The starting design was a 94-residue minibinder set against a bacterial protein containing a polymerase beta nucleotidyltransferase domain. All structures and effects described here come from computational prediction, and real binding may differ.

Target sequence: MAAETVLDQAPTRDLVLPQLRAVLPRILAGRPVLAAYLYGSVAEGYARPDSDVDVALVLTADHGLSPYQRMLMELGIAAEIEDDCGLREVDVRSIDDAPLMAQGMVITEGLLLYQRDEIARADYEILTRKRYFDFQPVARMMRDAYFKHMGRVPV

Starting binder: MSKKYFLHLLDEDGETLEVEEVSESQLKYFIRAAAADSDELIIEFTEDGEPLSGVAENPTKSSGRISRFFNDDPISAIEVEDEDGNLVLRVRPR

Backbone model:
Amino acid sequence: MAAETVLDQAPTRDLVLPQLRAVLPRILAGRPVLAAYLYGSVAEGYARPDSDVDVALVLTADHGLSPYQRMLMELGIAAEIEDDCGLREVDVRSIDDAPLMAQGMVITEGLLLYQRDEIARADYEILTRKRYFDFQPVARMMRDAYFKHMGRVPV
Amino acid sequence: MSKKYFLHLLDEDGETLEVEEVSESQLKYFIRAAAADSDELIIEFTEDGEPLSGVAENPTKSSGRISRFFNDDPISAIEVEDEDGNLVLRVRPR
């Protein structure tokens, strides 16, 4: 009987989520991280064996990190996750500079892994979700105009 | 006590703009990120330091995470030194 290893199987949500939730409080302690989310194919249930485990960070407003310091912190967090969980392809990115659509997708479609302060995390999500959904009516109007000219014939 | 390394971000004159202390595990992830950008970067190991041979693995996908530091800034290299100041590794644009 050939043994299956974690390296040969997809990093499924049921495998990854509890591992990340268990380790991130210690890993993120002392770092300027407000919250962390699992997102991407693992969070959505589409993980393949070669899928990255995608972790988004929301940083505190006064984090004070240069772009270089931020990049190295992200890599350090990924390294600690691999060390503690055995997950090999971990991608950690702060999303503070990401487009609003990306931030909105993470907080809407992603799974919360960690929060430093529930109130501050909730405030971030409320504001970001409001900004994200304010954009949605424009996208909906564009889609509605398109369907107005398509197949409503058979009523 | 785990090994530590120092990653120097260098300007065009070879002067350190920023330096960060990293663990060996963190350095492994930096090397992976640099290798993922290998179409745009040269990664040089030195014989005078403790080389990280076998740490650079084939990348799965280019990210631009490291190579972007060479695009718009006058950055010449990122150099890795060990605790004794020996150059271990250098990353620079092709």

The binder lay along the target helix running from P67 to D83. Its strand residues L7, L9, E18, E20 and I78 gathered around target Y68. Its first helix covered the stretch from L72 to D83, while its third helix met M71 and reached across to the target strand bearing D91, V92 and R93.

The first mutant combined Y29F and R32Q in the binder's first helix. Y29 had rested on target L75, A78, A79 and E82, hydrogen-bonding to E82, while R32 had formed a salt bridge with E82 and a hydrogen bond to the R88 backbone. Computed binding fell sharply, and no reliable pose emerged. Losing both the hydroxyl and the positive charge may have left E82 without good partners, though the separate effects are unknown.

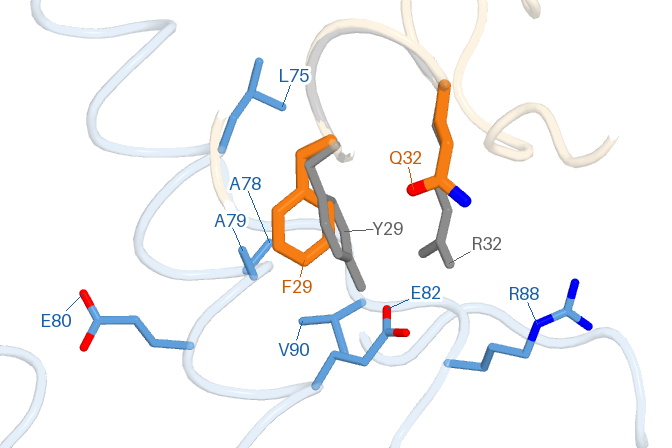
Y29F and R32Q laid onto the earlier pose near target L75, A79, E82 and R88, with old side chains gray, new ones orange and target residues blue. In every panel, a dashed line is a polar contact in that particular model; a bond that most other predictions lack is treated as absent in the text.

E18R reversed a charge on the binder's second strand, where the glutamate had hydrogen-bonded to target S66 and leaned on Y68. It ranked far worse, with no dependable placement. A carboxylate can accept a hydrogen bond from serine, a role arginine probably could not fill.

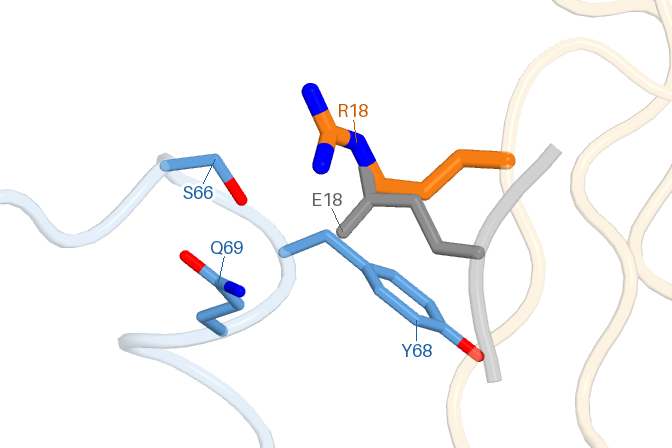
E18R beside target S66, Y68 and Q69.

Next came L7M with T60A. Binder L7 had touched target L72 and made a backbone hydrogen bond to Y68, while T60, in a loop, had no consistent contact. Computed binding went up, and this became the running best. M7 kept the same partners and A60 still had none, so the contacts do not explain the gain.

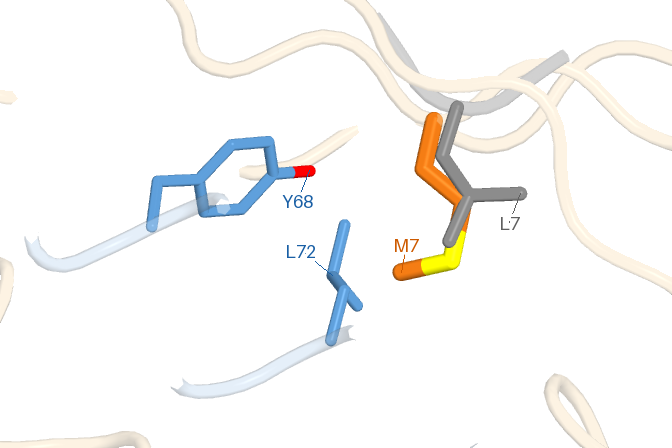
L7M with target Y68 and L72.

K28H and F69L were then tried together. Binder K28 no longer had its initial salt bridge to target E82, whereas F69, in the third helix, lay against P67, Y68 and M71. The mutant ranked much worse. H28 made no lasting contact, and L69 lost M71. Nearby, binder E18 switched its hydrogen bond from target S66 to Q69, and binder E20 lost its own to Q69. Leucine may have been too small for this patch, although K28H could have contributed.

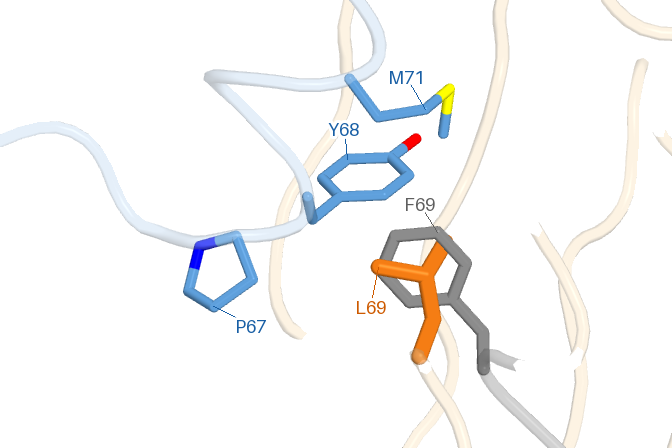
F69L against target P67, Y68 and M71.

Y29D put a short acid in place of the binder ring spanning target L75, A78, A79 and E82. Computed binding dropped steeply. The pose shifted, D29 touched only A79, and binder Q26 lost its hold on the target helix. Aspartate likely covered too little nonpolar surface while bringing negative charge toward E82.

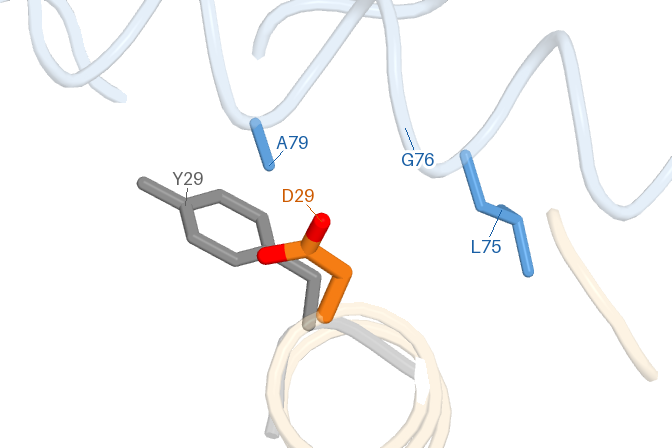
Y29D near target L75, G76 and A79, with the old binder laid onto the new pose.

Another mutant paired F30V with R32L. Binder F30 had been nestled against target M71 and L75, and R32 was paired with E82. This ranked far below the running best and gave no trustworthy pose. Reduced hydrophobic bulk, the missing charge, or both could have been responsible.

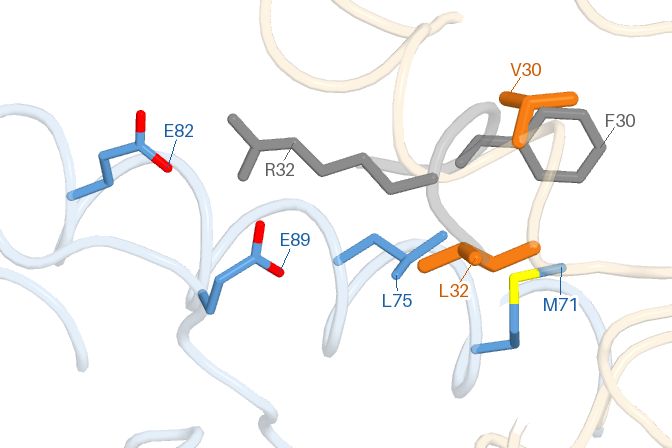
F30V and R32L laid onto the earlier pose, with target M71, L75, E82 and E89.

S62K altered a binder loop residue with no regular target contact. It ranked better and was carried forward. K62 found no steady partner either, but binder R32 gained a salt bridge to target E89, and binder K61 a hydrogen bond to the D50 backbone. Binder R68 also approached the like-charged target R93. The benefit may have been indirect, through loop positioning or added positive charge toward an acidic region.

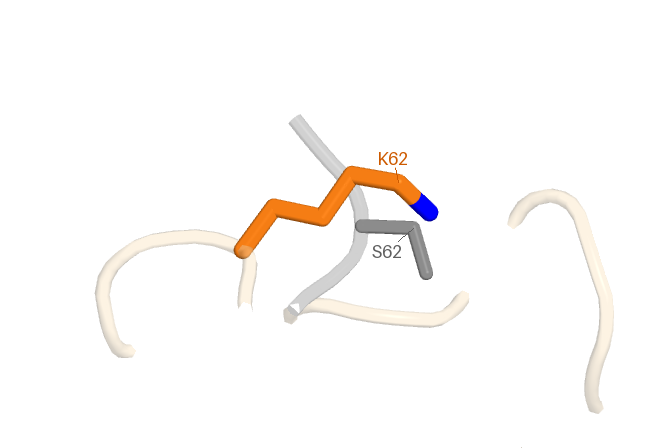
S62K, with the old binder laid onto the new pose and no target residue close enough to draw.

F69R replaced the binder ring sitting on target P67, Y68 and M71 with a long, charged chain. Computed binding went down a long way. R69 retained only M71, and binder Q26 and R65 each lost an interaction. Leucine had kept one end of this patch and arginine the other, suggesting that phenylalanine's broad face was needed to cover it all.

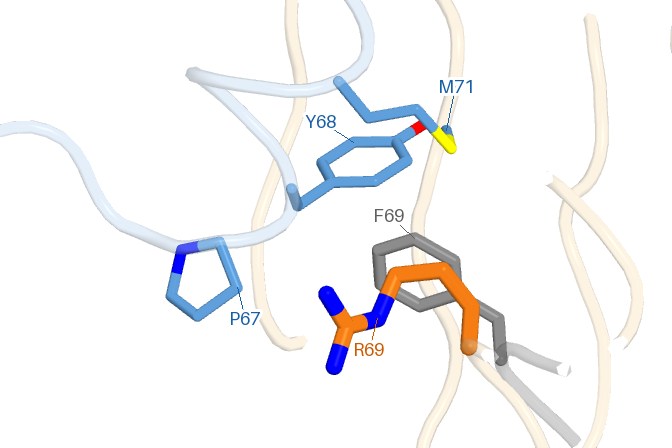
F69R against target P67, Y68 and M71.

E18R returned, now with R32L. In the running best, binder E18 met target S66 and Y68, and R32 bridged to E89. The pair ranked far worse, and the complex could not be placed with confidence. Since E18R alone had done the same, this said little about R32L.

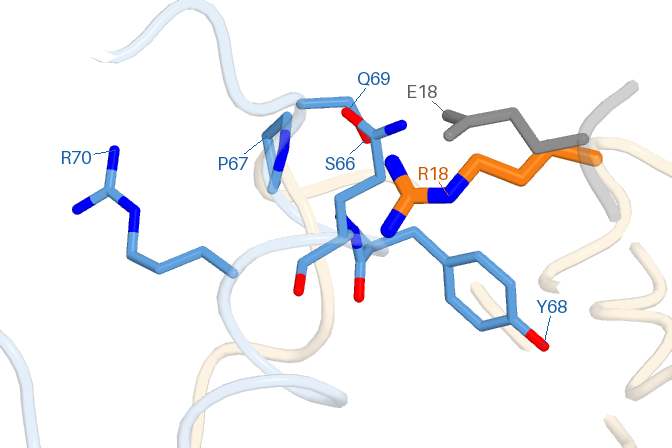
E18R laid onto the earlier pose beside target S66, Y68 and Q69.

Y29E offered a longer acid where the binder's tyrosine covered target L75, A78 and A79 and hydrogen-bonded to E82. Computed binding declined, though less drastically than with aspartate in the earlier background. E29 reached L75 and A79 but sat near the negative E82. Its extra methylene may have preserved some packing, with charge repulsion still a cost.

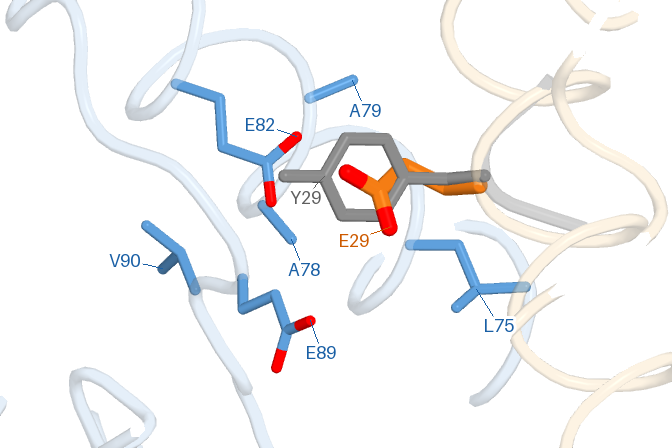
Y29E among target L75, A78, A79 and E82.

S25I was combined with R65E. Binder S25 had hydrogen-bonded to target D83. R65, in the third helix, had formed salt bridges with E74 and D91, hydrogen-bonded to the V92 backbone, and lain along M71, L75 and R93. The mutant ranked much lower and yielded no credible pose. Placing an acid between target acids is the likeliest cause, though S25I was not tested alone.

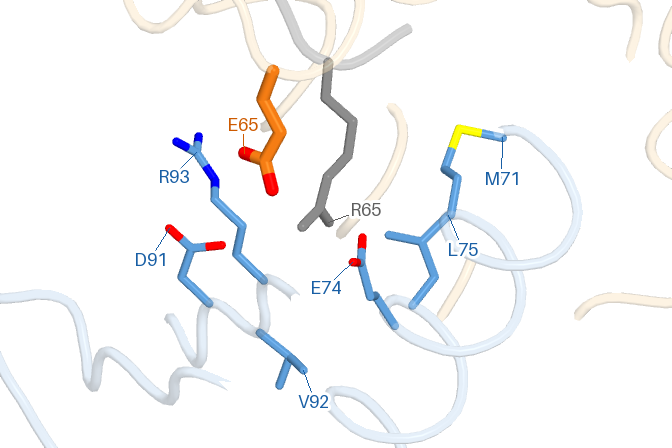
R65E with target M71, E74, L75, D91, V92 and R93.

Q26A and D73Q followed. Binder Q26 had hydrogen-bonded to the backbone of target L72 and touched L75 and G76, while the loop residue D73 had no stable contact. Computed binding rose, making this the running best. A26 only grazed G76 and A79, and Q73 brushed P67. Binder K61 gained packing and a backbone hydrogen bond with target E89, while R32 lost its bridge there and binder I66 left M71. A smaller residue facing G76 may have let the helices settle, or removing an acid may have helped; the two changes were not separated.

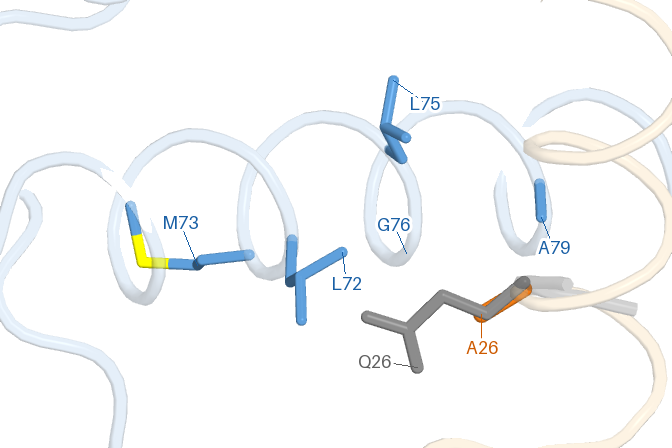
Q26A facing target L72, L75, G76 and A79.

S25A removed the binder hydroxyl that hydrogen-bonded to target D83. The ranking was essentially unchanged, and serine stayed. A25 made only glancing contact with A79 and D83, so that hydrogen bond apparently contributed little.

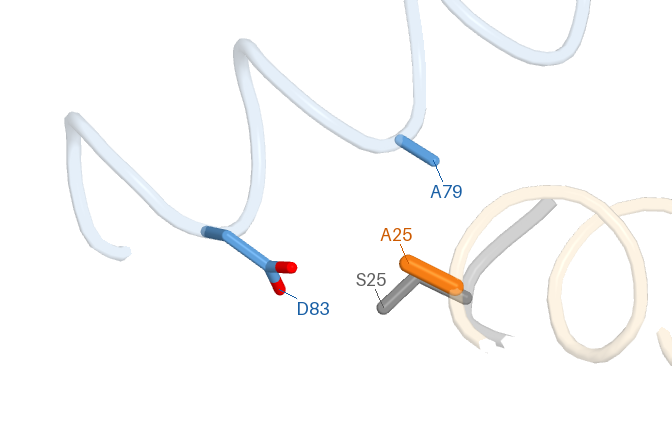
S25A near target A79 and D83.

M7L and R65Y came next. Binder M7 met target Y68 and L72, and R65 still linked E74, D91 and the V92 backbone. This mutant ranked worse. L7 kept methionine's contacts. Y65 rested on M71 and L75 and hydrogen-bonded to E74 but lost the target strand, while binder R32 regained E89. Giving up R65's salt bridges probably hurt, although reverting position 7 may also have mattered.

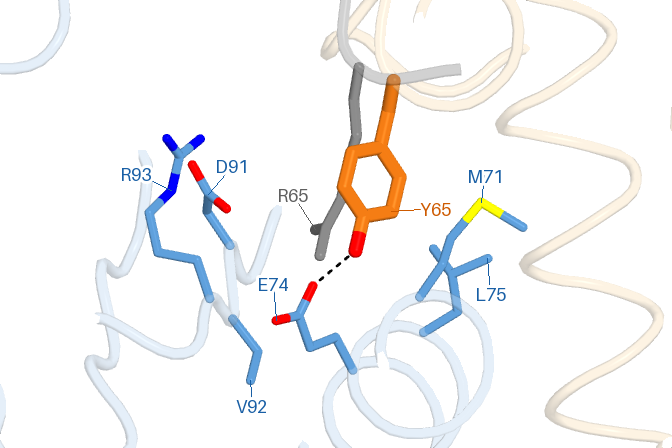
R65Y with target M71, E74, L75, D91, V92 and R93.

M7F and F30W enlarged the binder residue beside target Y68 and L72 and the one resting on L75. Computed binding went down. Both new rings kept the same partners, so the contacts offer no explanation beyond the extra bulk gaining nothing visible.

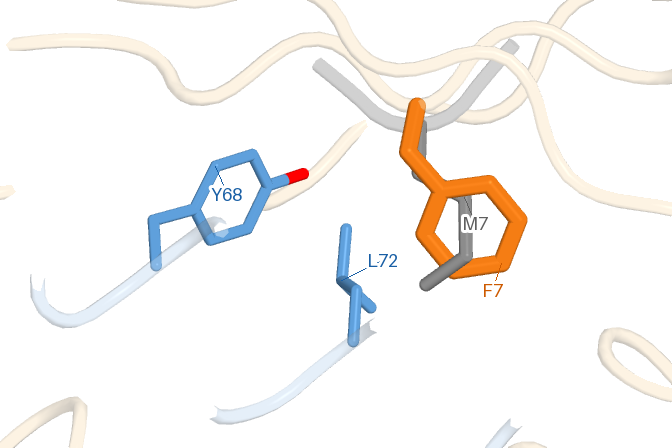
M7F with target Y68 and L72.

The best design overall carried L7M, Q26A, T60A, S62K and D73Q. It ranked far better than the start, with a confidently predicted interface.

Final binder: MSKKYFMHLLDEDGETLEVEEVSESALKYFIRAAAADSDELIIEFTEDGEPLSGVAENPAKKSGRISRFFNDQPISAIEVEDEDGNLVLRVRPR

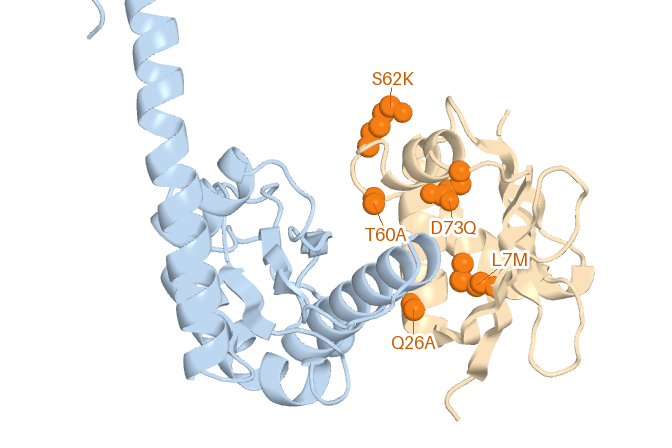
The whole final complex, with the target pale blue, the binder pale orange and side chains that differ from the start as orange spheres.

The predictions favor a binder that covers the nonpolar face of the target helix and answers the acids beside it. That means phenylalanine at binder position 69 over target P67, Y68 and M71, tyrosine at 29 across L75 to E82, and glutamate at 18 beside S66. Arginine at 65 suits target E74 and D91. Arginine at 32 near E82, phenylalanine at 30 and methionine at 7 also look worth keeping, though they were only changed in pairs.

Alanine was compatible at binder position 26, and the hydroxyl at 25 seemed dispensable. Lysine at 62 helped without steady contact, and in the final model its neighbor K61 engaged target D50, D52 and E89. The predictions argue against acids at 29 or 65, arginine at 18 or 69, and, less certainly, shrinking the aromatic residues or adding bulk at 7 and 30.